# Designing a nanobody against a Nocardioides Clp protease

The target is Clp protease from Nocardioides, possibly a single domain of it.

Target sequence: MLERFTRNARDVVLRAHEAARAAGAAEVLPAHLFVTLVDTDGTLAVNVLEDLGATREEVRRVVRGLTGHRPMGLSTDDAEALRLLGIDLDDVMRRIDRDLGGAAENETTGPRKVRHARPRFAKASKKVLELSLREAIRLGDGFIGSEHILLGLLRAADPVVIGTLEAFDLKPEDVRRAVEEAERRTG

Starting nanobody, numbered sequentially along the chain: EVQLVESGGGLVQPGGSLRLSCAASGRPLFYYYIGWFRQAPGQEREFVALIGRSGDKTDYSDSAKGRFTISRDNAKNTVYLQMNSLKPEDTGVYFCAATKRPGSTDYYWGQGTQVTVSS

Computed backbone of the complex, before any changes:
């Protein structure tokens, strides 16, 4: 699955996973994906949201309010710091890919070592990534970009994502049309 | 940049109706909040109506409430202003305007269409 993801889309998935892990969360939620996606500069997805008047600073502020101010994202600077500490990001990505394949539903088996367990992707987040693939196929794209993750988040209708859009007077349809229009421009 | 062209203005008797249209080109209208403004000779341009990107949220000046209805058709890239029960004080040039941020001064303006309400 992650083989079809662009570098930016894989980075979103990795940083969302690491944000959940660093916060001690049991699961990677759609909100982790959404905040991480918005915090990624230079992508078509972020450019579309800004074109609709939803700047990343304003989106972050709204999401913090909706999630009780829990940390939901990991900046590119924070990801660089993890790399400098010798964390094998390729190995983390391989483990994420196995989790997304759904082969095992285990947490770490040792209860006393649960604090070292990596979070699993929530069922809702796995659905977001599956829908991202379906959106890429629907649009005739041979890759899954951050824009498809955004479309997957919209189709999954996660309450944090929808509530954030409502704060900007946006419906999922507005964002979908904007993504499709922007993709034709950059083509 | 978005380009806006108004139409539908004209001469009408008091109590009459007109429907203004604002057609957009260059960019899709669904990126923007759209407003109608009007300007009588020697007066400042005044707010008439505003509609959100989805069409679910509207706002009207006190003089427009109950008489005017703003609507949008994003598939046709067009916004409308239905004006009923027109009065001589509604006379002026009506402008369509687009913004990403309502309440800002960053508006893209059309050329205007003349509305004259006269007995």
């Amino acid at each position: 699955m992650l083989e079809r993801f662009t570098r930016n889309a894989r980075d979103v998935v990795l940083r969302a996973h690491e944000a959940a892990r660093a916060a001690g969360a049991a699961e990677v939620l759609p909100a982790h994906l959404f905040v991480t996606l918005v915090d990624t500069d230079g992508t078509l997805a972020v450019n579309v949201l800004e074109d609709l008047g939803a700047t990343r600073e304003e989106v972050r502020r709204v999401v913090r309010g909706l999630t009780g101010h829990r940390p939901m994202g990991l900046s590119t600077d924070d990801a660089e710091a993890l790399r400098l500490l010798g964390i094998d990001l390729d190995d983390v990505m391989r483990r994420i890919d196995r989790d997304l394949g759904g082969a095992a539903e285990n947490e770490t088996t040792g209860p006393r070592k649960v604090r070292h367990a990596r979070p699993r992707f929530a069922k809702a987040s796995k659905k977001v990534l599956e829908l991202s693939l379906r959106e890429a196929i629907r649009l005739g794209d041979g890759f899954i970009g951050s824009e498809h993750i955004l479309l997957g988040l919209l189709r999954a209708a996660d309450p944090v994502v929808i509530g954030t859009l409502e704060a900007f007077d946006l419906k999922p349809e507005d964002v979908r049309r904007a993504v499709e229009e922007a993709e034709r421009r950059t083509g | 940049e978005v380009q806006l062209v108004e139409s539908g203005g004209g001469l009408v008797q008091p109590g009459g109706s007109l429907r203004l249209s604002c057609a957009a080109s260059g960019r899709p209208l669904f990126y923007y909040y759209i407003g109608w403004f009007r300007q009588a000779p020697g007066q400042e341009r005044e707010f008439v109506a505003l509609i959100g990107r989805s069409g679910d949220k509207t706002d009207y000046s006190d003089s427009a409430k109950g008489r005017f209805t703003i609507s949008r058709d994003n598939a046709k890239n067009t916004v409308y202003l239905q004006m009923n029960s027109l009065k001589p004080e509604d006379t002026g040039v009506y402008f369509c305007a687009a913004t990403k941020r309502p309440g800002s001064t960053d508006y893209y303006w059309g050329q205007g269409t003349q509305v004259t309400v006269s007995s």

All structures and changes in binding described here are computed predictions, not measurements.

## Trial 1: P28N

Is the P28N variant likely to gain or lose affinity for the target?

Result: Likely to lose affinity. Pro28, in the binder's CDR1, rests against target Glu181, and with asparagine there the complex cannot be modelled reliably. Proline restricts the backbone, so replacing it may loosen the loop. The starting sequence remains the working design.

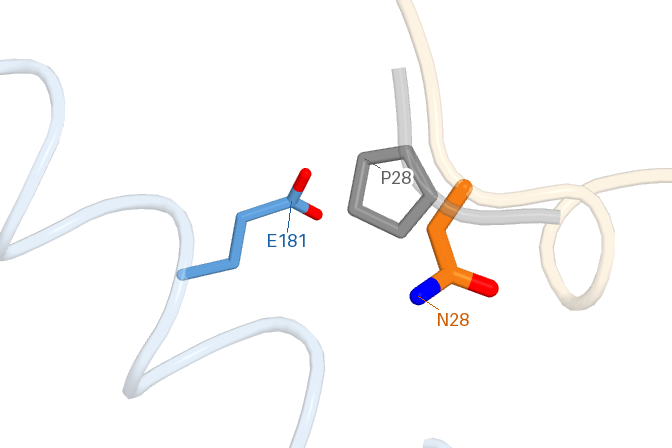
P28N near target Glu181, with the old side chain in gray, the new one in orange and target residues in blue. The close-ups each come from a single predicted structure, whose polar contacts are dashed; the text counts only contacts that most of the models share.

## Trial 2: R53Y

Does R53Y improve, impair or maintain binding?

Result: It likely impairs binding. In CDR2, binder Arg53 hydrogen-bonds to the backbone of target Leu52 and Phe168 and lies against Leu52 and Leu170. The variant has no dependable pose, perhaps because tyrosine's single hydroxyl cannot replace arginine's array of hydrogen-bond donors. Arg53 stays.

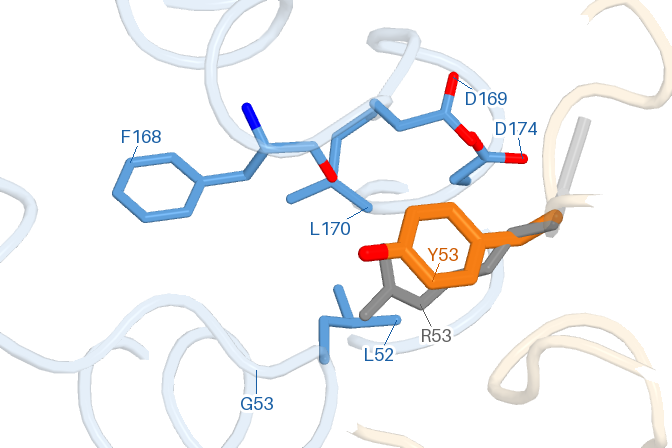
R53Y laid onto the earlier design's pose, near target Leu52, Phe168 and Leu170.

## Trial 3: Y33L/S54H

What is Y33L/S54H likely to do to binding?

Result: Likely enhance it greatly. Binder Leu33, in CDR1, touches target Asp169 as the tyrosine did. In CDR2, His54 keeps serine's contact with target Lys171 and adds a hydrogen bond to Asp174, plausibly through its longer reach.

Elsewhere, binder Arg53 gains packing and a backbone hydrogen bond with target Asp169, and binder Lys100 meets target Gly53. Binder Arg27 moves away from the like-charged target Arg185, while binder Pro28 and Phe30 lose touch with target Glu181 and Ala178, respectively. Neither change can be credited alone, and both enter the working design.

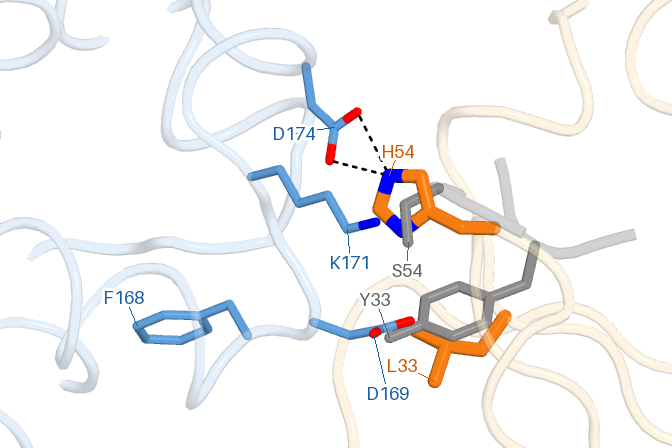
Y33L/S54H with target Phe168, Asp169, Lys171 and Asp174.

## Trial 4: F30Y/H54E

Would you expect F30Y/H54E to raise or lower affinity?

Result: Likely to lower it sharply. Binder Phe30, in CDR1, sits against target Asp174 and Arg177, and binder His54 hydrogen-bonds to the same aspartate. No reliable pose emerges for the variant. Glutamate might be repelled by Asp174, but the added hydroxyl at position 30 could also matter. Both changes are dropped.

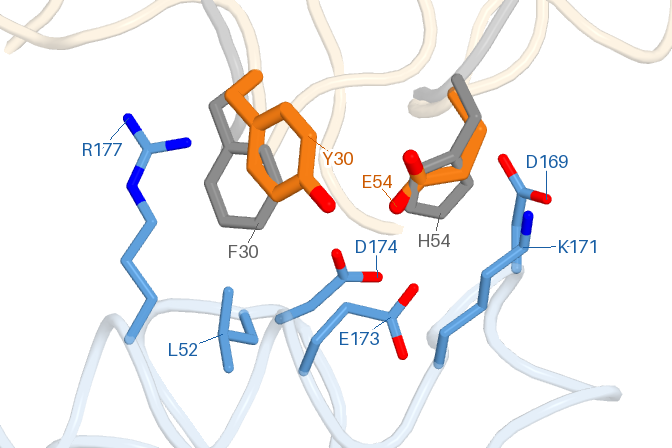
F30Y/H54E laid onto the earlier design's pose, near target Lys171, Asp174 and Arg177.

## Trial 5: F30K

Is binding improved, impaired or maintained by F30K?

Result: Likely impaired. Where the binder's phenylalanine touched target Asp174 and Arg177, lysine finds no lasting partner. Binder Tyr31 also loses target Asp51, and binder Pro102 loses target Asp169. A thin, charged chain seems a poor substitute for a broad ring here, particularly near the positive Arg177. Phe30 is kept.

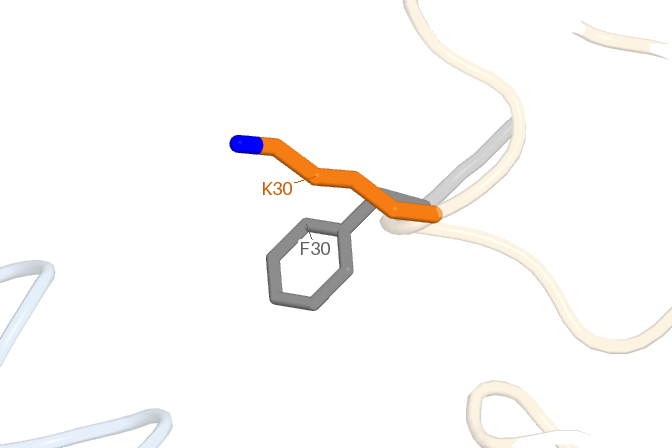
F30K, with the old binder laid onto the new pose.

## Trial 6: R53Y

What is R53Y likely to do now that the binder carries Leu33 and His54?

Result: Likely diminish binding greatly. In this background, binder Arg53 hydrogen-bonds to the backbone of target Asp169 as well as Leu52 and Phe168. Tyrosine again leaves the pose uncertain, and the larger penalty may reflect a richer network being disturbed. The change is set aside.

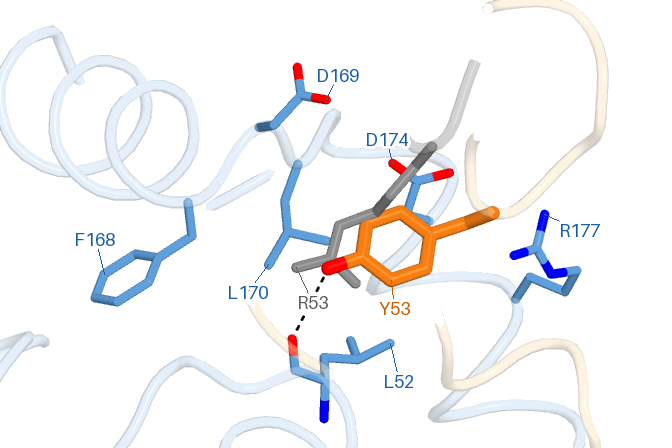
R53Y with target Leu52, Phe168, Asp169 and Leu170.

## Trial 7: G52S/R53Y

Is the G52S/R53Y variant likely to gain or lose affinity?

Result: Likely to lose a great deal. Binder Gly52, in CDR2, only grazes target Asp169, next to the backbone bonds made by binder Arg53. The variant cannot be placed with confidence. R53Y alone already carries a large predicted penalty, so all we learn about serine is that it does not rescue it. Neither change is kept.

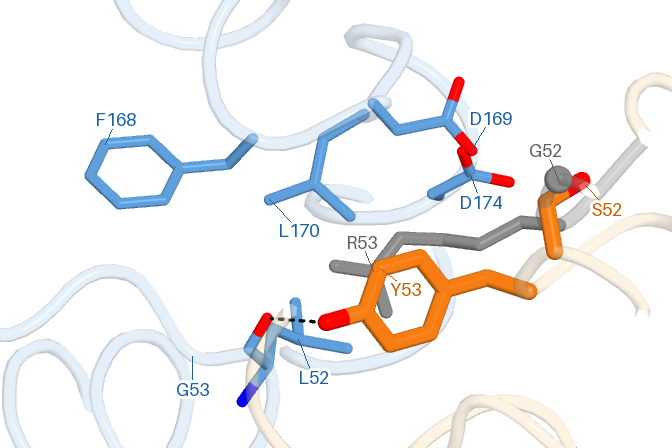
G52S/R53Y with target Leu52, Phe168, Asp169 and Leu170.

## Trial 8: G52Y

Does G52Y improve, impair or maintain binding?

Result: It likely maintains binding. The binder's new tyrosine lies against target Asp169, which glycine hardly reached. However, binder Leu33 loses its contact with that aspartate and binder Lys57 its salt bridge to it, while binder Arg53 loses its hydrogen bond to target Leu52. Gains and losses appear to cancel, and the working design keeps Gly52.

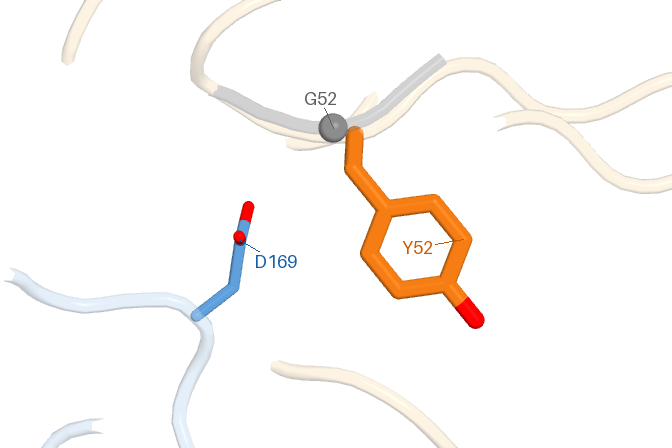
G52Y beside target Asp169.

## Trial 9: R101K

What is R101K likely to do to binding?

Result: Likely diminish it. Binder Arg101, in CDR3, touches target Glu58 and Phe168. Lysine forms a salt bridge with Glu58 but gives up Phe168. Although binder His54 picks up target Glu173, binder Arg53 and Pro102 lose packing with target Asp169, and binder Lys100 loses target Gly53. Arginine's flat end group may suit the aromatic ring in a way that charge alone cannot replace. Arg101 stays.

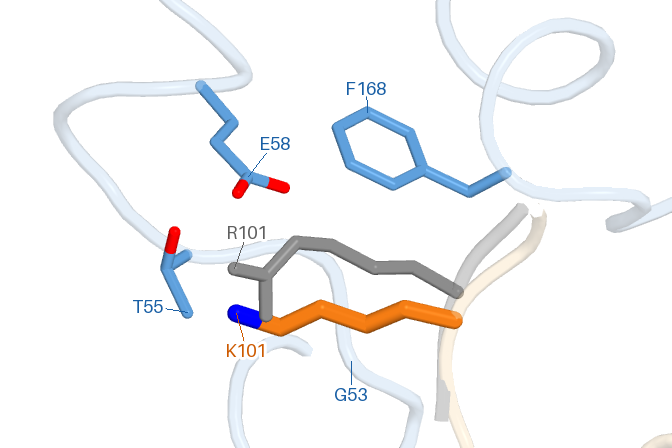
R101K with target Glu58 and Phe168.

## Trial 10: L33T/R101E

Should affinity rise or fall with L33T/R101E?

Result: Likely to fall steeply. Binder Leu33 touches target Asp169, and binder Arg101 touches target Glu58 and Phe168, but the variant yields no trustworthy pose. A glutamate facing Glu58 could be repelled, and the shorter threonine could cover Asp169 less well. Their effects cannot be separated, and both are discarded.

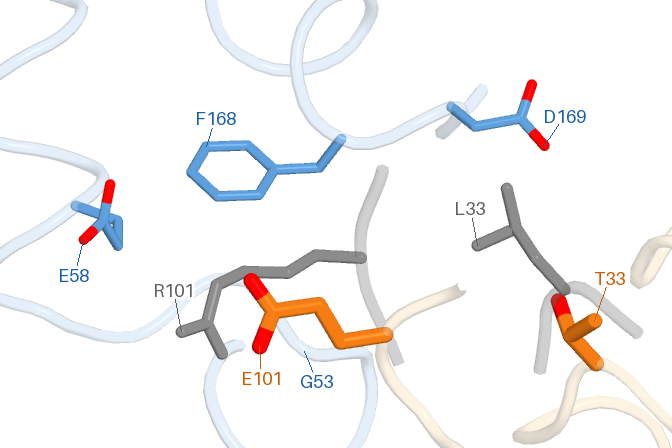
L33T/R101E with target Glu58, Phe168 and Asp169.

## Trial 11: G52Y/R53H

Is binding improved, impaired or maintained by G52Y/R53H?

Result: Likely impaired severely. Binder Tyr52 again meets target Asp169, but binder His53 retains only the contact with target Leu170, with none of arginine's hydrogen bonds. CDR1 gains contacts with target Ala178 and Glu181, while binder Leu33, Lys100 and Arg101 lose target Asp169, Gly53 and Glu58, respectively.

Since G52Y alone is about neutral, the replacement of Arg53 is the probable cause. The working design is unchanged.

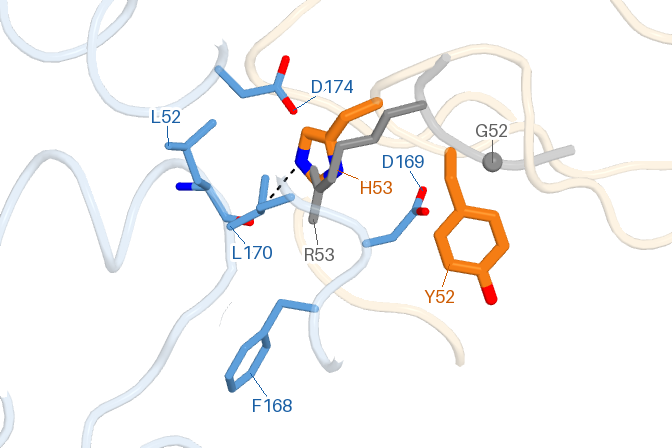
G52Y/R53H with target Leu52, Phe168, Asp169 and Leu170.

## Trial 12: P102V

How is P102V likely to affect binding?

Result: Likely diminish it. Binder Pro102, in CDR3, nestles against target Phe168 and Asp169, whereas valine makes no persistent contact. Binder Tyr31 gains target Ala178, but binder Arg53 loses packing with Asp169, and binder Arg27 approaches the like-charged target Arg185. Proline's ring may hold the loop in a shape that fits this surface. It is retained.

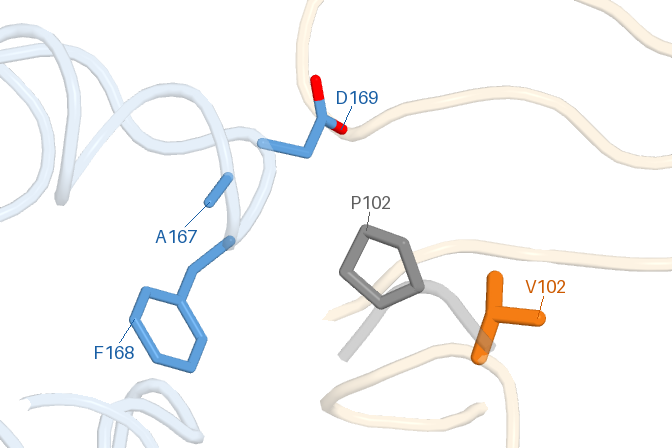
P102V near target Ala167, Phe168 and Asp169.

## Trial 13: R53M

Is the R53M variant likely to gain or lose affinity?

Result: Likely to lose it heavily. Binder Arg53 bonds to the backbone of target Leu52, Phe168 and Asp169, and with methionine the pose becomes uncertain. Methionine is long and flexible like arginine, but its side chain has neither charge nor hydrogen-bond donors, suggesting that shape alone is insufficient. Arg53 stays.

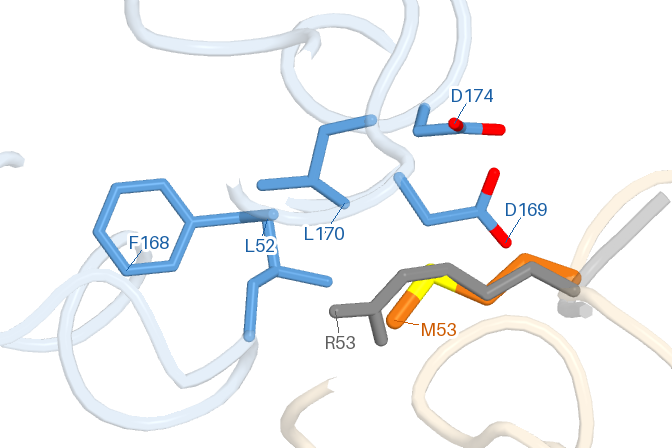
R53M with target Leu52, Phe168, Asp169 and Leu170.

## Trial 14: H54K

Does H54K improve, impair or maintain binding?

Result: It likely impairs binding severely. Binder His54 lies against target Lys171 while hydrogen-bonding to Asp174, and the lysine variant has no reliable pose. Lysine might attract Asp174 but be repelled by Lys171. Together with the glutamate variant, this suggests that the spot prefers a mostly uncharged side chain. His54 is kept.

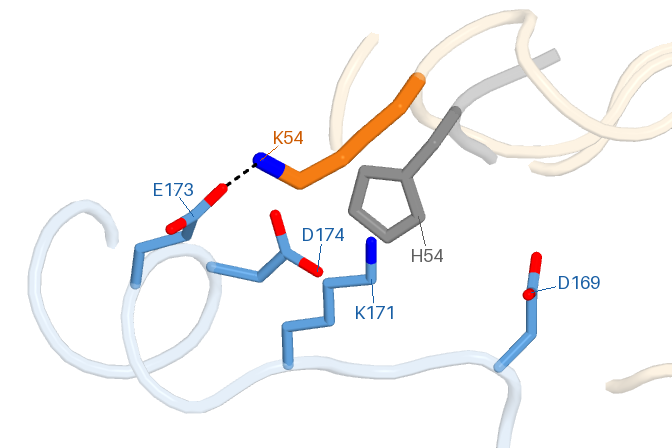
H54K with target Lys171, Glu173 and Asp174.

## Trial 15: F30W

What is F30W likely to do to binding?

Result: Likely enhance it. Binder Trp30 preserves phenylalanine's contacts with target Asp174 and Arg177 and also reaches target Leu52. The larger ring system probably buries more nonpolar surface, which fits the poorer outcome with slender lysine. F30W joins Y33L/S54H in the working design.

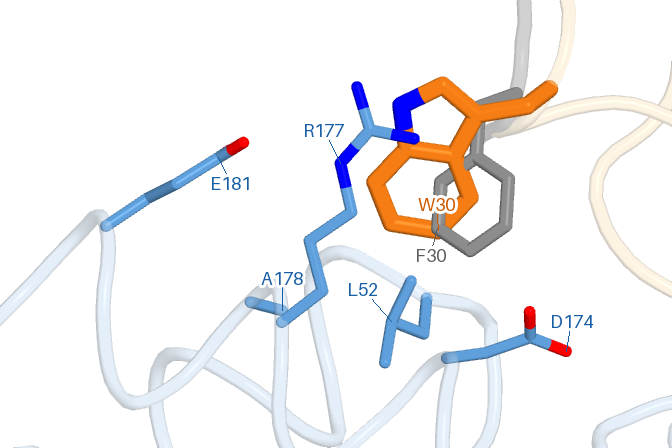
F30W with target Leu52, Asp174 and Arg177.

## Trial 16: Y31K/L33H

Would you expect Y31K/L33H to raise or lower affinity?

Result: Likely to lower it sharply. In CDR1, binder Lys31 keeps tyrosine's contact with target Leu52 and adds a salt bridge to Asp51. Binder His33 touches target Asp169, as leucine did, and adds a hydrogen bond to it.

These look like gains, but binder Arg53 loses packing with target Asp169, binder Arg101 loses target Glu58, and binder Pro102 loses target Phe168. Disturbing those neighbors may outweigh the new bonds, though neither change can be singled out. Both are dropped.

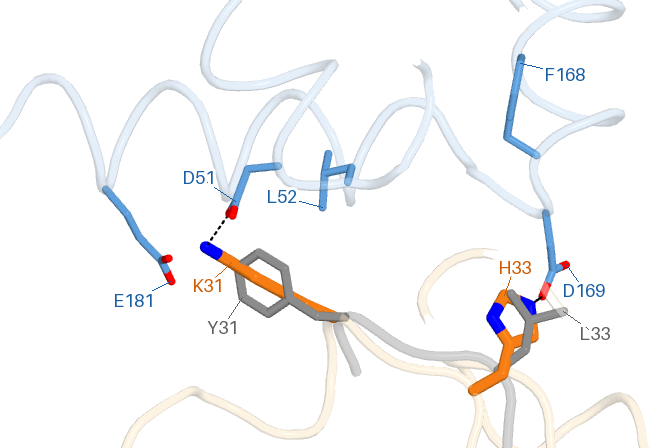
Y31K/L33H with target Asp51, Leu52 and Asp169.

## Trial 17: Y31R

Is binding improved, impaired or maintained by Y31R?

Result: Likely improved. Binder Arg31 trades tyrosine's contact with target Leu52 for salt bridges to Asp51 and Glu181. Arginine's long reach and broad charged tip can span these acids, which apparently outweighs its closeness to the positive target Arg185. The earlier lysine bridged only to Asp51, but it came with L33H, so the comparison is imperfect. Y31R enters the working design.

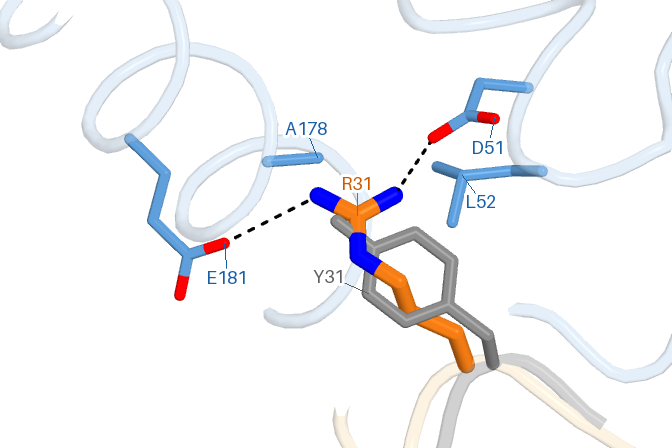
Y31R with target Asp51, Leu52 and Glu181.

## Trial 18: K100G

What is K100G likely to do to binding?

Result: Likely diminish it. Binder Lys100, in CDR3, lies along target Asp51, forming a salt bridge with its side chain and a hydrogen bond to its backbone. Glycine merely brushes target Leu52 and Gly53. Binder Arg101 also gains target Gly53 but loses Phe168. Losing the hold on Asp51 probably explains the decline, and Lys100 stays.

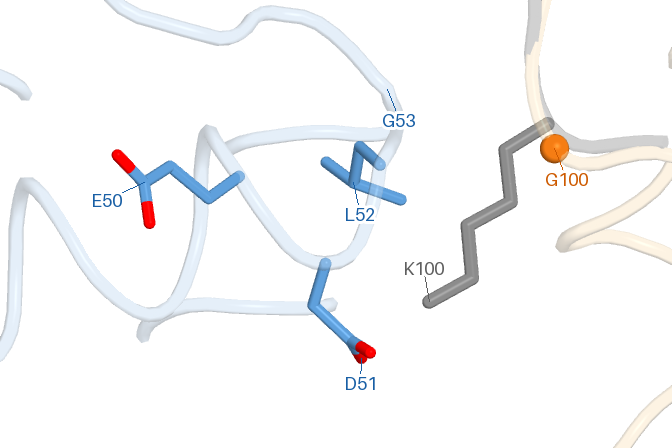
K100G with target Asp51, Leu52 and Gly53.

## The final design

The best design overall carries F30W/Y31R/Y33L/S54H. It is predicted to bind far better than the starting nanobody, and its interface is modelled with confidence.

Final sequence: EVQLVESGGGLVQPGGSLRLSCAASGRPLWRYLIGWFRQAPGQEREFVALIGRHGDKTDYSDSAKGRFTISRDNAKNTVYLQMNSLKPEDTGVYFCAATKRPGSTDYYWGQGTQVTVSS

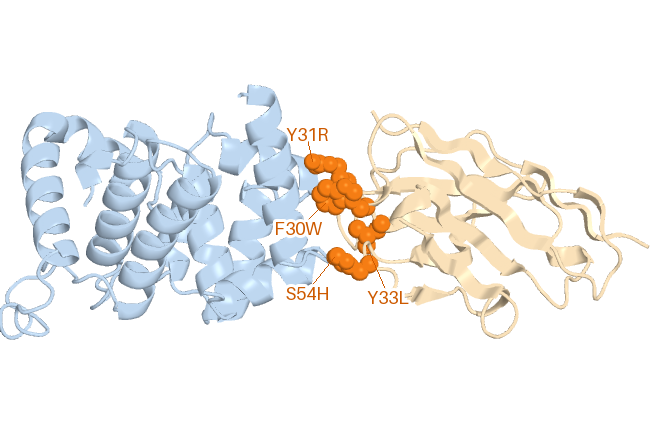
The whole final complex, with the target in pale blue, the binder in pale orange and the side chains that differ from the start as orange spheres.

## What this target wants from a binder

The predictions favor well-placed positive side chains against this largely acidic surface. Binder Arg53 appears central, bonding to the backbone of target Leu52, Phe168 and Asp169, and every variant that replaces it fares worse. Binder Arg27, Arg31 and Lys100 form salt bridges with target Asp51, and Arg31 also reaches Glu181. At binder position 101, arginine is preferred for engaging both target Glu58 and Phe168.

Elsewhere, fit seems to matter more than charge. The predictions favor a large aromatic at binder position 30, against target Leu52, Asp174 and Arg177, and proline at 102, against target Phe168 and Asp169. They also favor Leu33 beside target Asp169 together with His54 between target Lys171 and Asp174, though these were gained only as a pair. Binder Asp56 and Lys57, never varied, add salt bridges to target Lys171 and Asp169, respectively.

The predictions argue against lysine at binder positions 30 and 54 and against removing the side chain at 100. Glutamate at 54 or 101 is suspect too, although each was tried only alongside another change. Extra bulk at binder position 52 brings no expected benefit, and new bonds can come with weaker predicted binding when the surrounding contacts with target Phe168 and Asp169 are lost.